The binder covered a mixed surface on its target, a helix-turn-helix protein from Leucobacter: helical faces dotted with charged side chains, an adjoining hydrophobic patch, and a long, proline-rich stretch running toward the C-terminus. All structures and binding outcomes here were computed, and none was measured experimentally.

Target sequence: MLLVRQEIGDVLRDFRLQKGRTLRQVAGDASVALGYLSEVERGQKEASSEILAAVADALDTPLSVILGEVSERLAIVEGLSLPMPSRVPDTVPVELVSGYGSELVTR

Starting binder: SESMLERVFRINKRRMELRGFEGTRRLRIFEEIYRRMEDYTEKHNISKAELLSLARALWRISEALQ

Computed backbone of the complex, before any changes:
């Protein structure tokens, strides 16, 4: 199931980390509780448009830029959700990943 | 028009850059795997289903590199 709030939270966290800001700094600047913003970033709470605008302002980032990134990520999920043969493997020919086995181990 | 493979690459490269991977070995590995996939699609007559399978694999590779 596609959960928009998970993508929104992930995008907000990515922009916050790019800006070198802590969760506490952004929450303070946006006048929201630290725990609330933490839950928003993890996709556990749906942020209102007012909260999204306040967080975007705290990140010095236009809300349209944040929502544009959300839209792009949702487009991937939607594009890959089209019906595919259930028997088509998700593996690649080994030569495409040769030399990077240790880097591709799940973390 | 942009293929799903190209789209997955473009968006996940940007995501990795936002997360601080610019200039790192992990991003260079991601870029090289994409280049190999692109070369593979040029050398083989792959179906749309195969292209989507490569796109899904590339997405999973980006997650593994983060």
């Amino acid at each position: 199931m596609l959960l928009v709030r998970q993508e929104i939270g992930d995008v907000l966290r990515d922009f916050r980390l790019q800006k070198g800001r802590t969760l506490r700094q952004v929450a303070g600047d946006a006048s929201v509780a630290l725990g609330y913003l933490s839950e928003v970033e993890r996709g556990q709470k749906e942020a209102s448009s007012e909260i999204l605008a306040a967080v975007a302002d705290a990140l010095d980032t236009p809300l349209s830029v944040i929502l544009g990134e959300v839209s792009e990520r949702l487009a991937i999920v939607e594009g890959l959700s089209l019906p595919m043969p259930s028997r088509v493997p998700d593996t690649v020919p080994v030569e495409l990943v040769s030399g990077y086995g240790s880097e591709l181990v799940t973390r | 028009s942009e293929s799903m493979l190209e789209r997955v690459f473009r968006i996940n490269k940007r995501r990795m850059e936002l997360r601080g991977f610019e200039g790192t070995r992990r991003l260079r590995i991601f870029e090289e795997i994409y280049r190999r996939m692109e070369d593979y699609t040029e050398k083989h007559n792959i179906s749309k289903a195969e292209l989507l399978s490569l796109a899904r694999a590339l997405w999973r590779i980006s997650e593994a590199l983060q």

The binder was a 66-residue miniprotein with three helices. Helix 1 lay against the target's D10–Q18 and E69–L80 segments, helix 2 met target P93–E103, and helix 3 ran along the loop beyond target L80 and reached L104. Each variant was made from the best design so far and compared with it.

The first variant was R36→S, in helix 2, where the arginine lay against target L96 and hydrogen-bonded to the backbone of E95, L96 and S98. Predicted affinity was essentially unchanged, and the substitution was not kept. Serine only grazed L96, so those hydrogen bonds seemed dispensable, perhaps offset by small gains elsewhere, including one from binder E32 to target Y100.

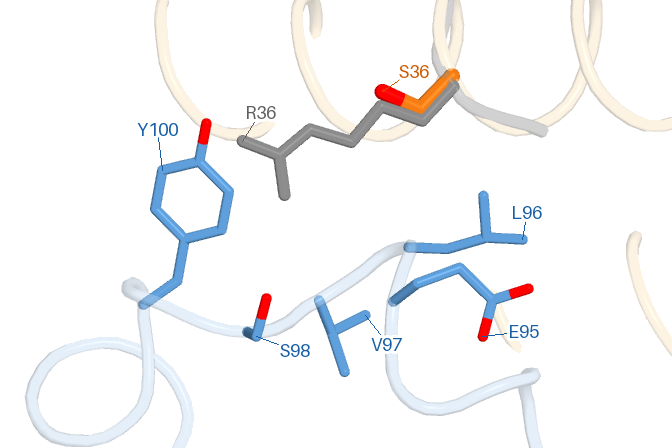
R36→S near target E95–S98 and Y100, with the old side chain in gray, the new one in orange and target residues in blue. Dashes in these pictures mark polar contacts in a single prediction; the text goes by what most predictions agree on, which may be fewer bonds.

Next came R19→Q + R56→T. In helix 1, R19 formed a salt bridge with target D14, close to R13; in helix 3, R56 rested on target L80 and M84. This variant was expected to be a weaker binder and was dropped. It could not be placed reliably on the target. Losing either the charge pair or the long side chain might have been responsible.

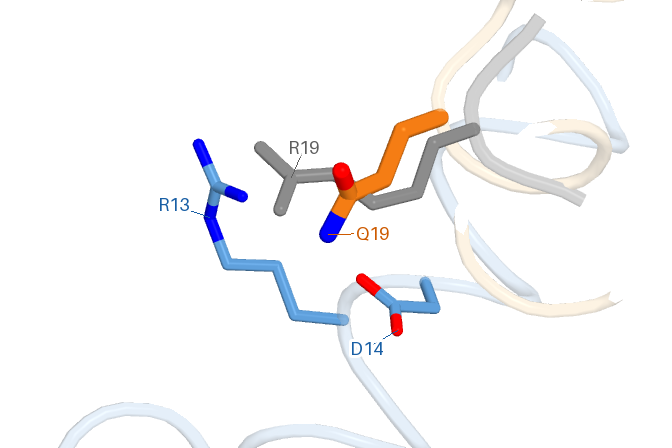
R19→Q beside target R13 and D14.

R15→Y replaced a helix 1 arginine that bridged target D10 and D14 while lying against the similarly charged R73. Predicted affinity decreased sharply, and no dependable binding mode emerged. Tyrosine is neutral and comparatively rigid, and presumably could not stand in for a cation between the aspartates.

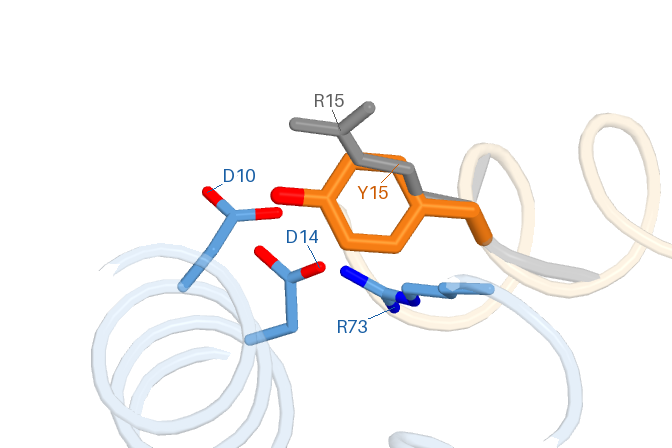
R15→Y, overlaid on the earlier design's pose, with target D10, D14 and R73.

R15→E reversed the charge at the same site, between target D10, D14 and R73. The predicted effect was strongly negative, again with the binder's position uncertain. Glutamate could in principle have paired with R73, but both results at this position suggested that the aspartates mattered more. R15 stayed.

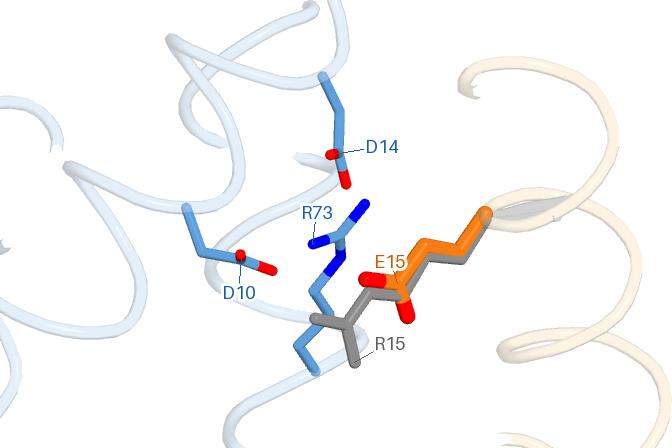
R15→E, overlaid on the earlier design's pose, near target D10, D14 and R73.

In I33→T + R60→F, the helix 2 isoleucine had touched target V97 and Y100, and the helix 3 arginine had paired with target D90. Predicted affinity increased, making this the best design so far. T33 hydrogen-bonded to Y100, as binder R25 and R36 now did too, while F60 lay along target P85, S86, R87 and V88. A ring spread over the loop may have been worth more than an exposed salt bridge, but the polar contacts around Y100 could equally have explained the gain.

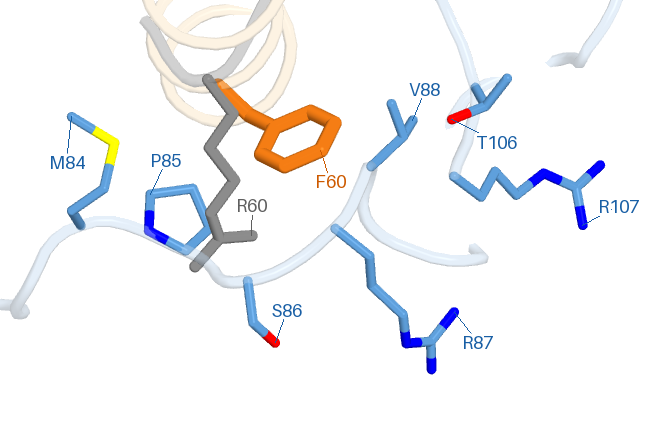
R60→F with target M84–V88, T106 and R107.

R10→H altered the helix 1 residue that formed a salt bridge with target E72. The result was expected to be a much weaker binder and was set aside. Histidine made no lasting contact with the target, probably because it is shorter and mostly uncharged, and binder V8 also lost touch with target I76.

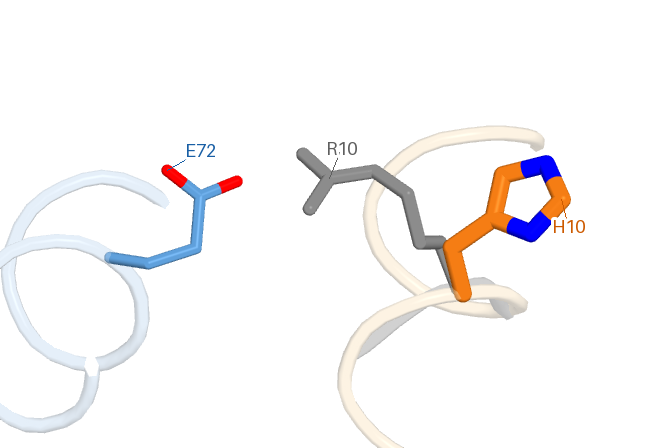
R10→H opposite target E72.

I11→V trimmed a methyl group from a helix 1 side chain nestled against target E72, R73 and I76. The predicted effect was positive, and valine was carried forward. It touched the same residues, while a few contacts elsewhere disappeared, including the salt bridge from binder R14 to E72. The contacts did not explain the improvement.

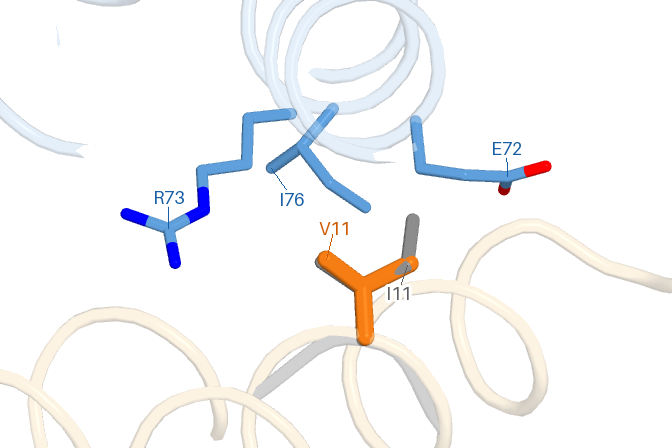
I11→V among target E72, R73 and I76.

With R10→E, an acid replaced the arginine paired with target E72. A large decrease in predicted affinity followed. Glutamate found no stable partner and would likely be repelled by E72. Binder R14 regained its bridge to E72, evidently without making up the loss. As with histidine, the simplest reading was that position 10 needed a long, positive side chain, and R10 remained.

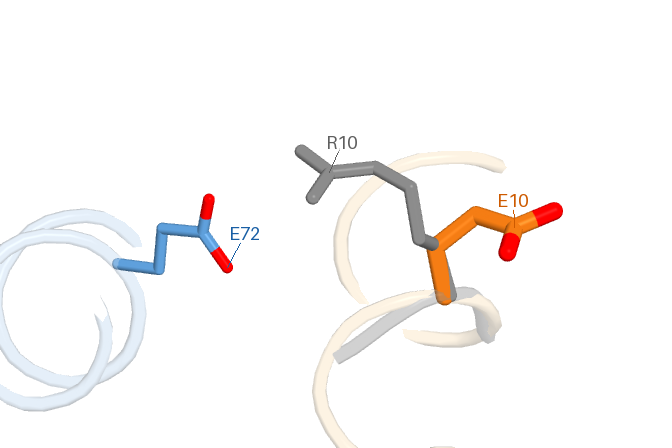
R10→E facing target E72.

Near the start of helix 1, M4→E replaced a methionine that covered target I76, G79 and L80. The predicted effect was large and negative, so methionine was retained. Glutamate reached only G79, and binder L52 also came away from L80. A carboxylate was probably a poor cover for this hydrophobic patch.

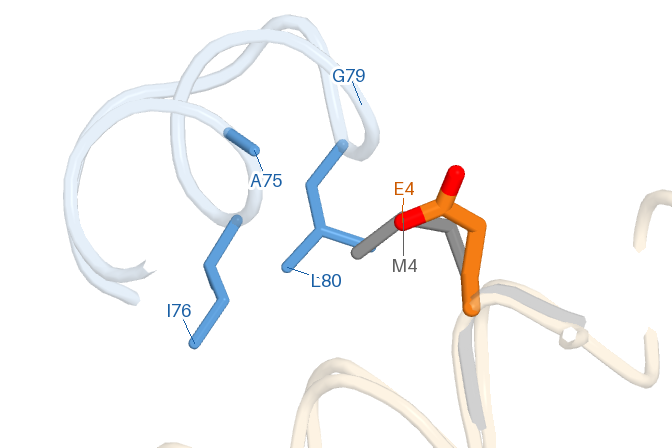
M4→E over target A75, I76, G79 and L80.

T24→S fell in the binder loop between helices 1 and 2, where threonine had no persistent contact with the target. Predicted affinity stayed about level, and the substitution was not adopted. Serine made no such contact either, as suited a conservative change away from the interface.

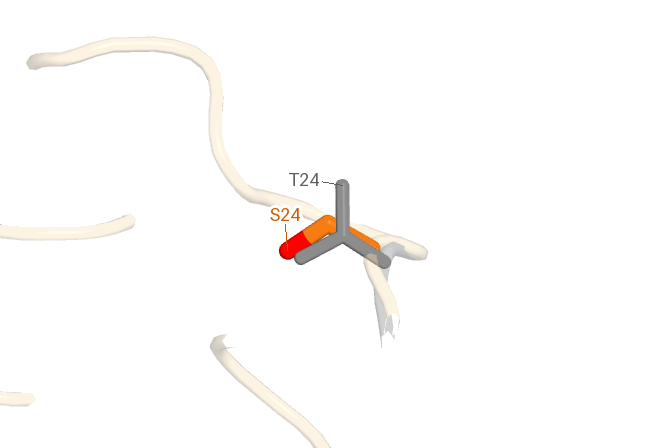
T24→S, with no target residue near enough to be drawn.

In helix 3, L52→M exchanged a leucine that by then rested on target L80. The variant was expected to bind about as well as the best design so far, which kept its leucine. Methionine met L80 too, suggesting that either hydrophobic shape would serve.

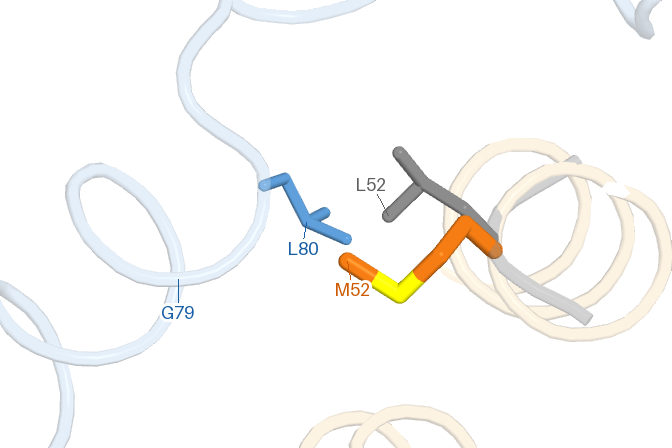
L52→M next to target G79 and L80.

L54→G + R56→W also concerned helix 3. L54 touched target V92, while R56 now lay against target L80 and P85 and hydrogen-bonded to the backbone of L80 and P83. Predicted affinity decreased greatly, and the pair was discarded. The modelled complex was too uncertain to interpret. Glycine removes a hydrophobic side chain and tends to destabilize helices, and tryptophan cannot mimic arginine's hydrogen bonding, so either could have contributed.

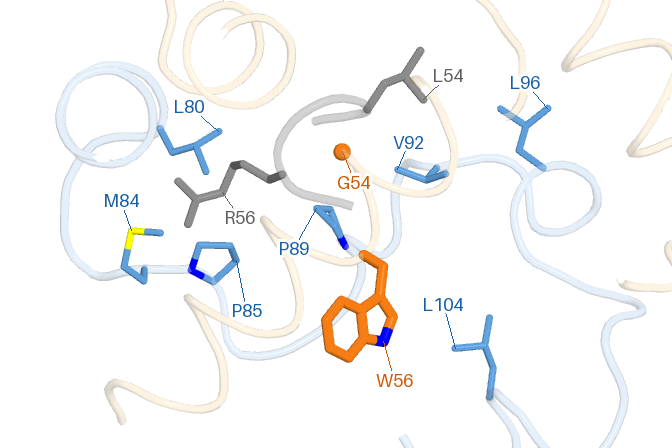
L54→G + R56→W, overlaid on the earlier design's pose, with target L80, M84, P85, P89, V92, L96 and L104.

M4→R + R25→Q combined changes in helices 1 and 2. M4 sat on target I76, G79 and L80; R25 paired with target E103 and hydrogen-bonded to the Y100 backbone. This design was expected to be a far weaker binder and was not kept. R4 touched G79 and bonded to its backbone but left I76 and L80, while Q25 had no regular partner. The uncovered patch recalled M4→E, although the loss at position 25 might also have counted.

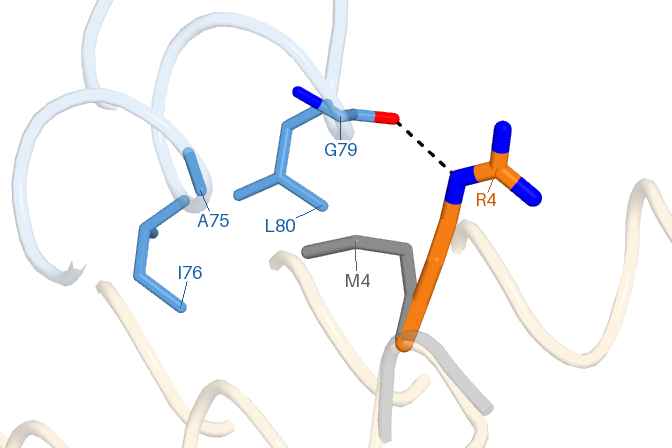
M4→R above target A75, I76, G79 and L80.

In R14→E + E32→T, the helix 1 arginine had formed a salt bridge with target E69, whereas the helix 2 glutamate only brushed target Y100. The predicted effect was markedly negative, with no trustworthy placement of the binder, and both were dropped. An acid facing target E69 and E72 was the more plausible cause, but neither substitution was tried alone.

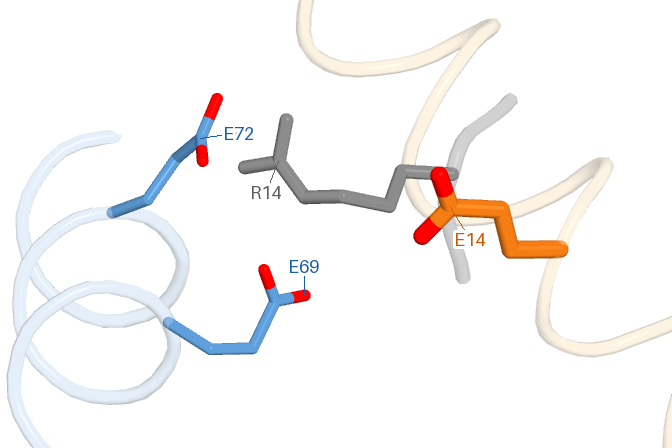
R14→E near target E69 and E72.

R56→I, on its own, removed the arginine that rested on target L80 and P85 and bonded to the L80 and P83 backbone. Predicted affinity decreased steeply, and the binder had no well-defined position. A short, branched side chain cannot donate hydrogen bonds to backbone carbonyls. R56 stayed, and its loss may well have contributed to the results of the earlier pairs containing threonine or tryptophan here.

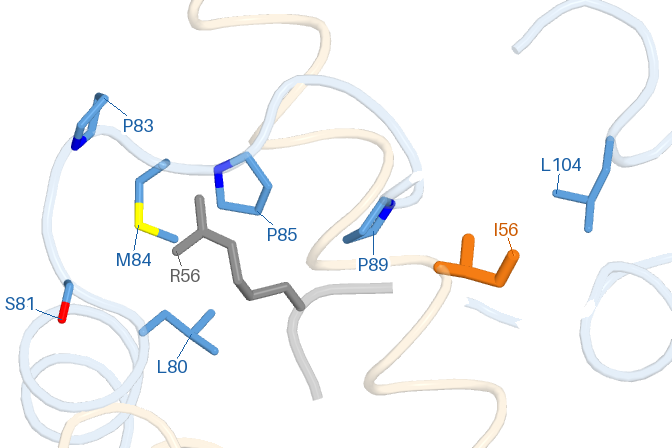
R56→I, overlaid on the earlier design's pose, with target L80, S81, P83–P85, P89 and L104.

L18→R put a charge in helix 1 where leucine touched target D14, F15 and Q18. The variant was expected to be a weaker binder and was not taken further. Arginine kept contact with F15 and Q18 and gained a salt bridge to target E69, but it also approached target R73, and several other helix 1 contacts loosened. Repulsion and crowding probably outweighed the new charge pair.

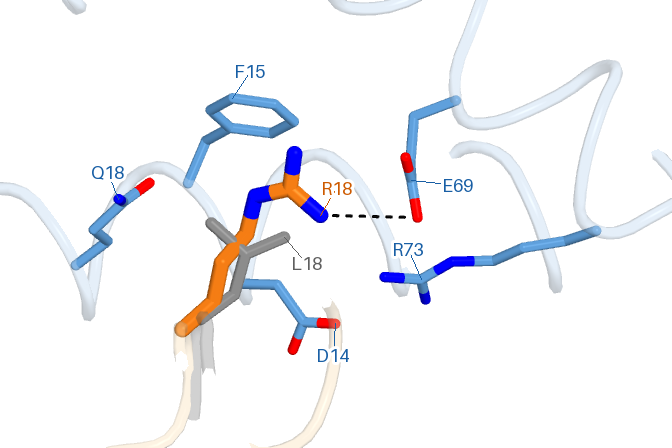
L18→R among target D14, F15, Q18, E69 and R73.

L18→M offered a flexible, uncharged replacement for the same leucine against target D14, F15 and Q18. Here predicted affinity increased, and the variant became the best design so far. Methionine kept the same partners; elsewhere, binder A57 gained contact with target V92, and binder V11 lost E72 and R73. An unbranched chain may have fitted more comfortably without adding charge, though the contacts alone did not establish this.

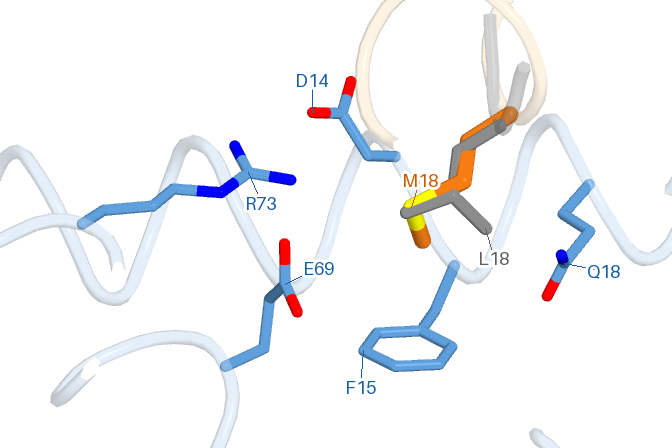
L18→M with target D14, F15, Q18, E69 and R73.

R36→K shortened the helix 2 arginine, which now bonded to target Y100 and the E95 and S98 backbone and lay against L96 and Y100. The predicted effect was about neutral, so arginine remained. Lysine made only glancing contact with L96 and Y100, and binder R25 lost its links to Y100 and E103. As with serine, an extensive polar network seemed to contribute little net benefit.

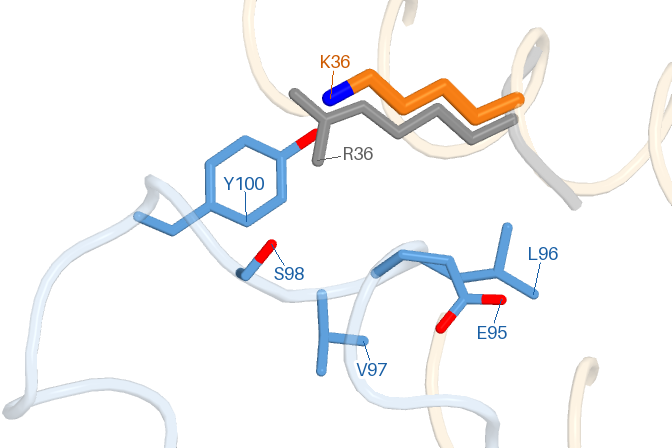
R36→K beside target E95–S98 and Y100.

The best design overall carried I11→V + L18→M + I33→T + R60→F. It was expected to be a much stronger binder than the starting design, and its interface was modelled with confidence.

Final binder: SESMLERVFRVNKRRMEMRGFEGTRRLRIFEETYRRMEDYTEKHNISKAELLSLARALWFISEALQ

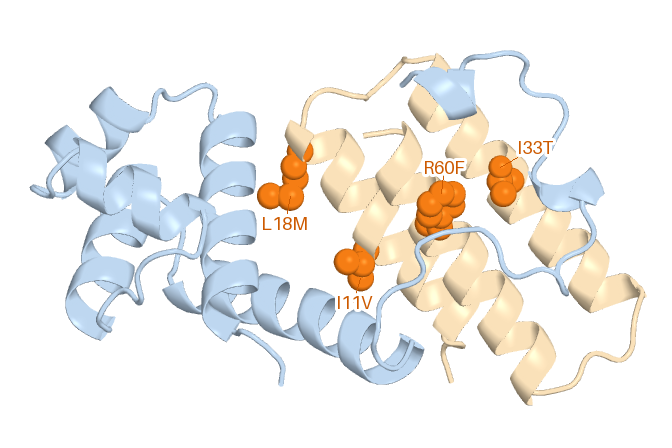
The whole final complex, with the target in pale blue, the binder in pale orange and side chains that differ from the start as orange spheres.

For this target, the predictions favored long, positive side chains on helix 1 facing the acidic residues: binder R10 for target E72, R15 for the D10 and D14 region and, on evidence from paired substitutions only, R14 for E69 and R19 for D14. Between and beside these charges they favored nonpolar residues, with methionine at binder position 4 over target G79 and L80, valine at 11 against I76, and methionine at 18 against F15.

Along the target's loop, they favored arginine at binder position 56, reaching the backbone around L80–P83. Phenylalanine at 60, against target S86–V88, and threonine at 33, bonding to Y100, were favored as a pair. Binder positions 24, 36 and 52 tolerated the replacements tried. The changes to avoid, by these predictions, were removing or reversing the charge at 10 or 15, introducing a charge at 4 or 18, and giving up the arginine at 56.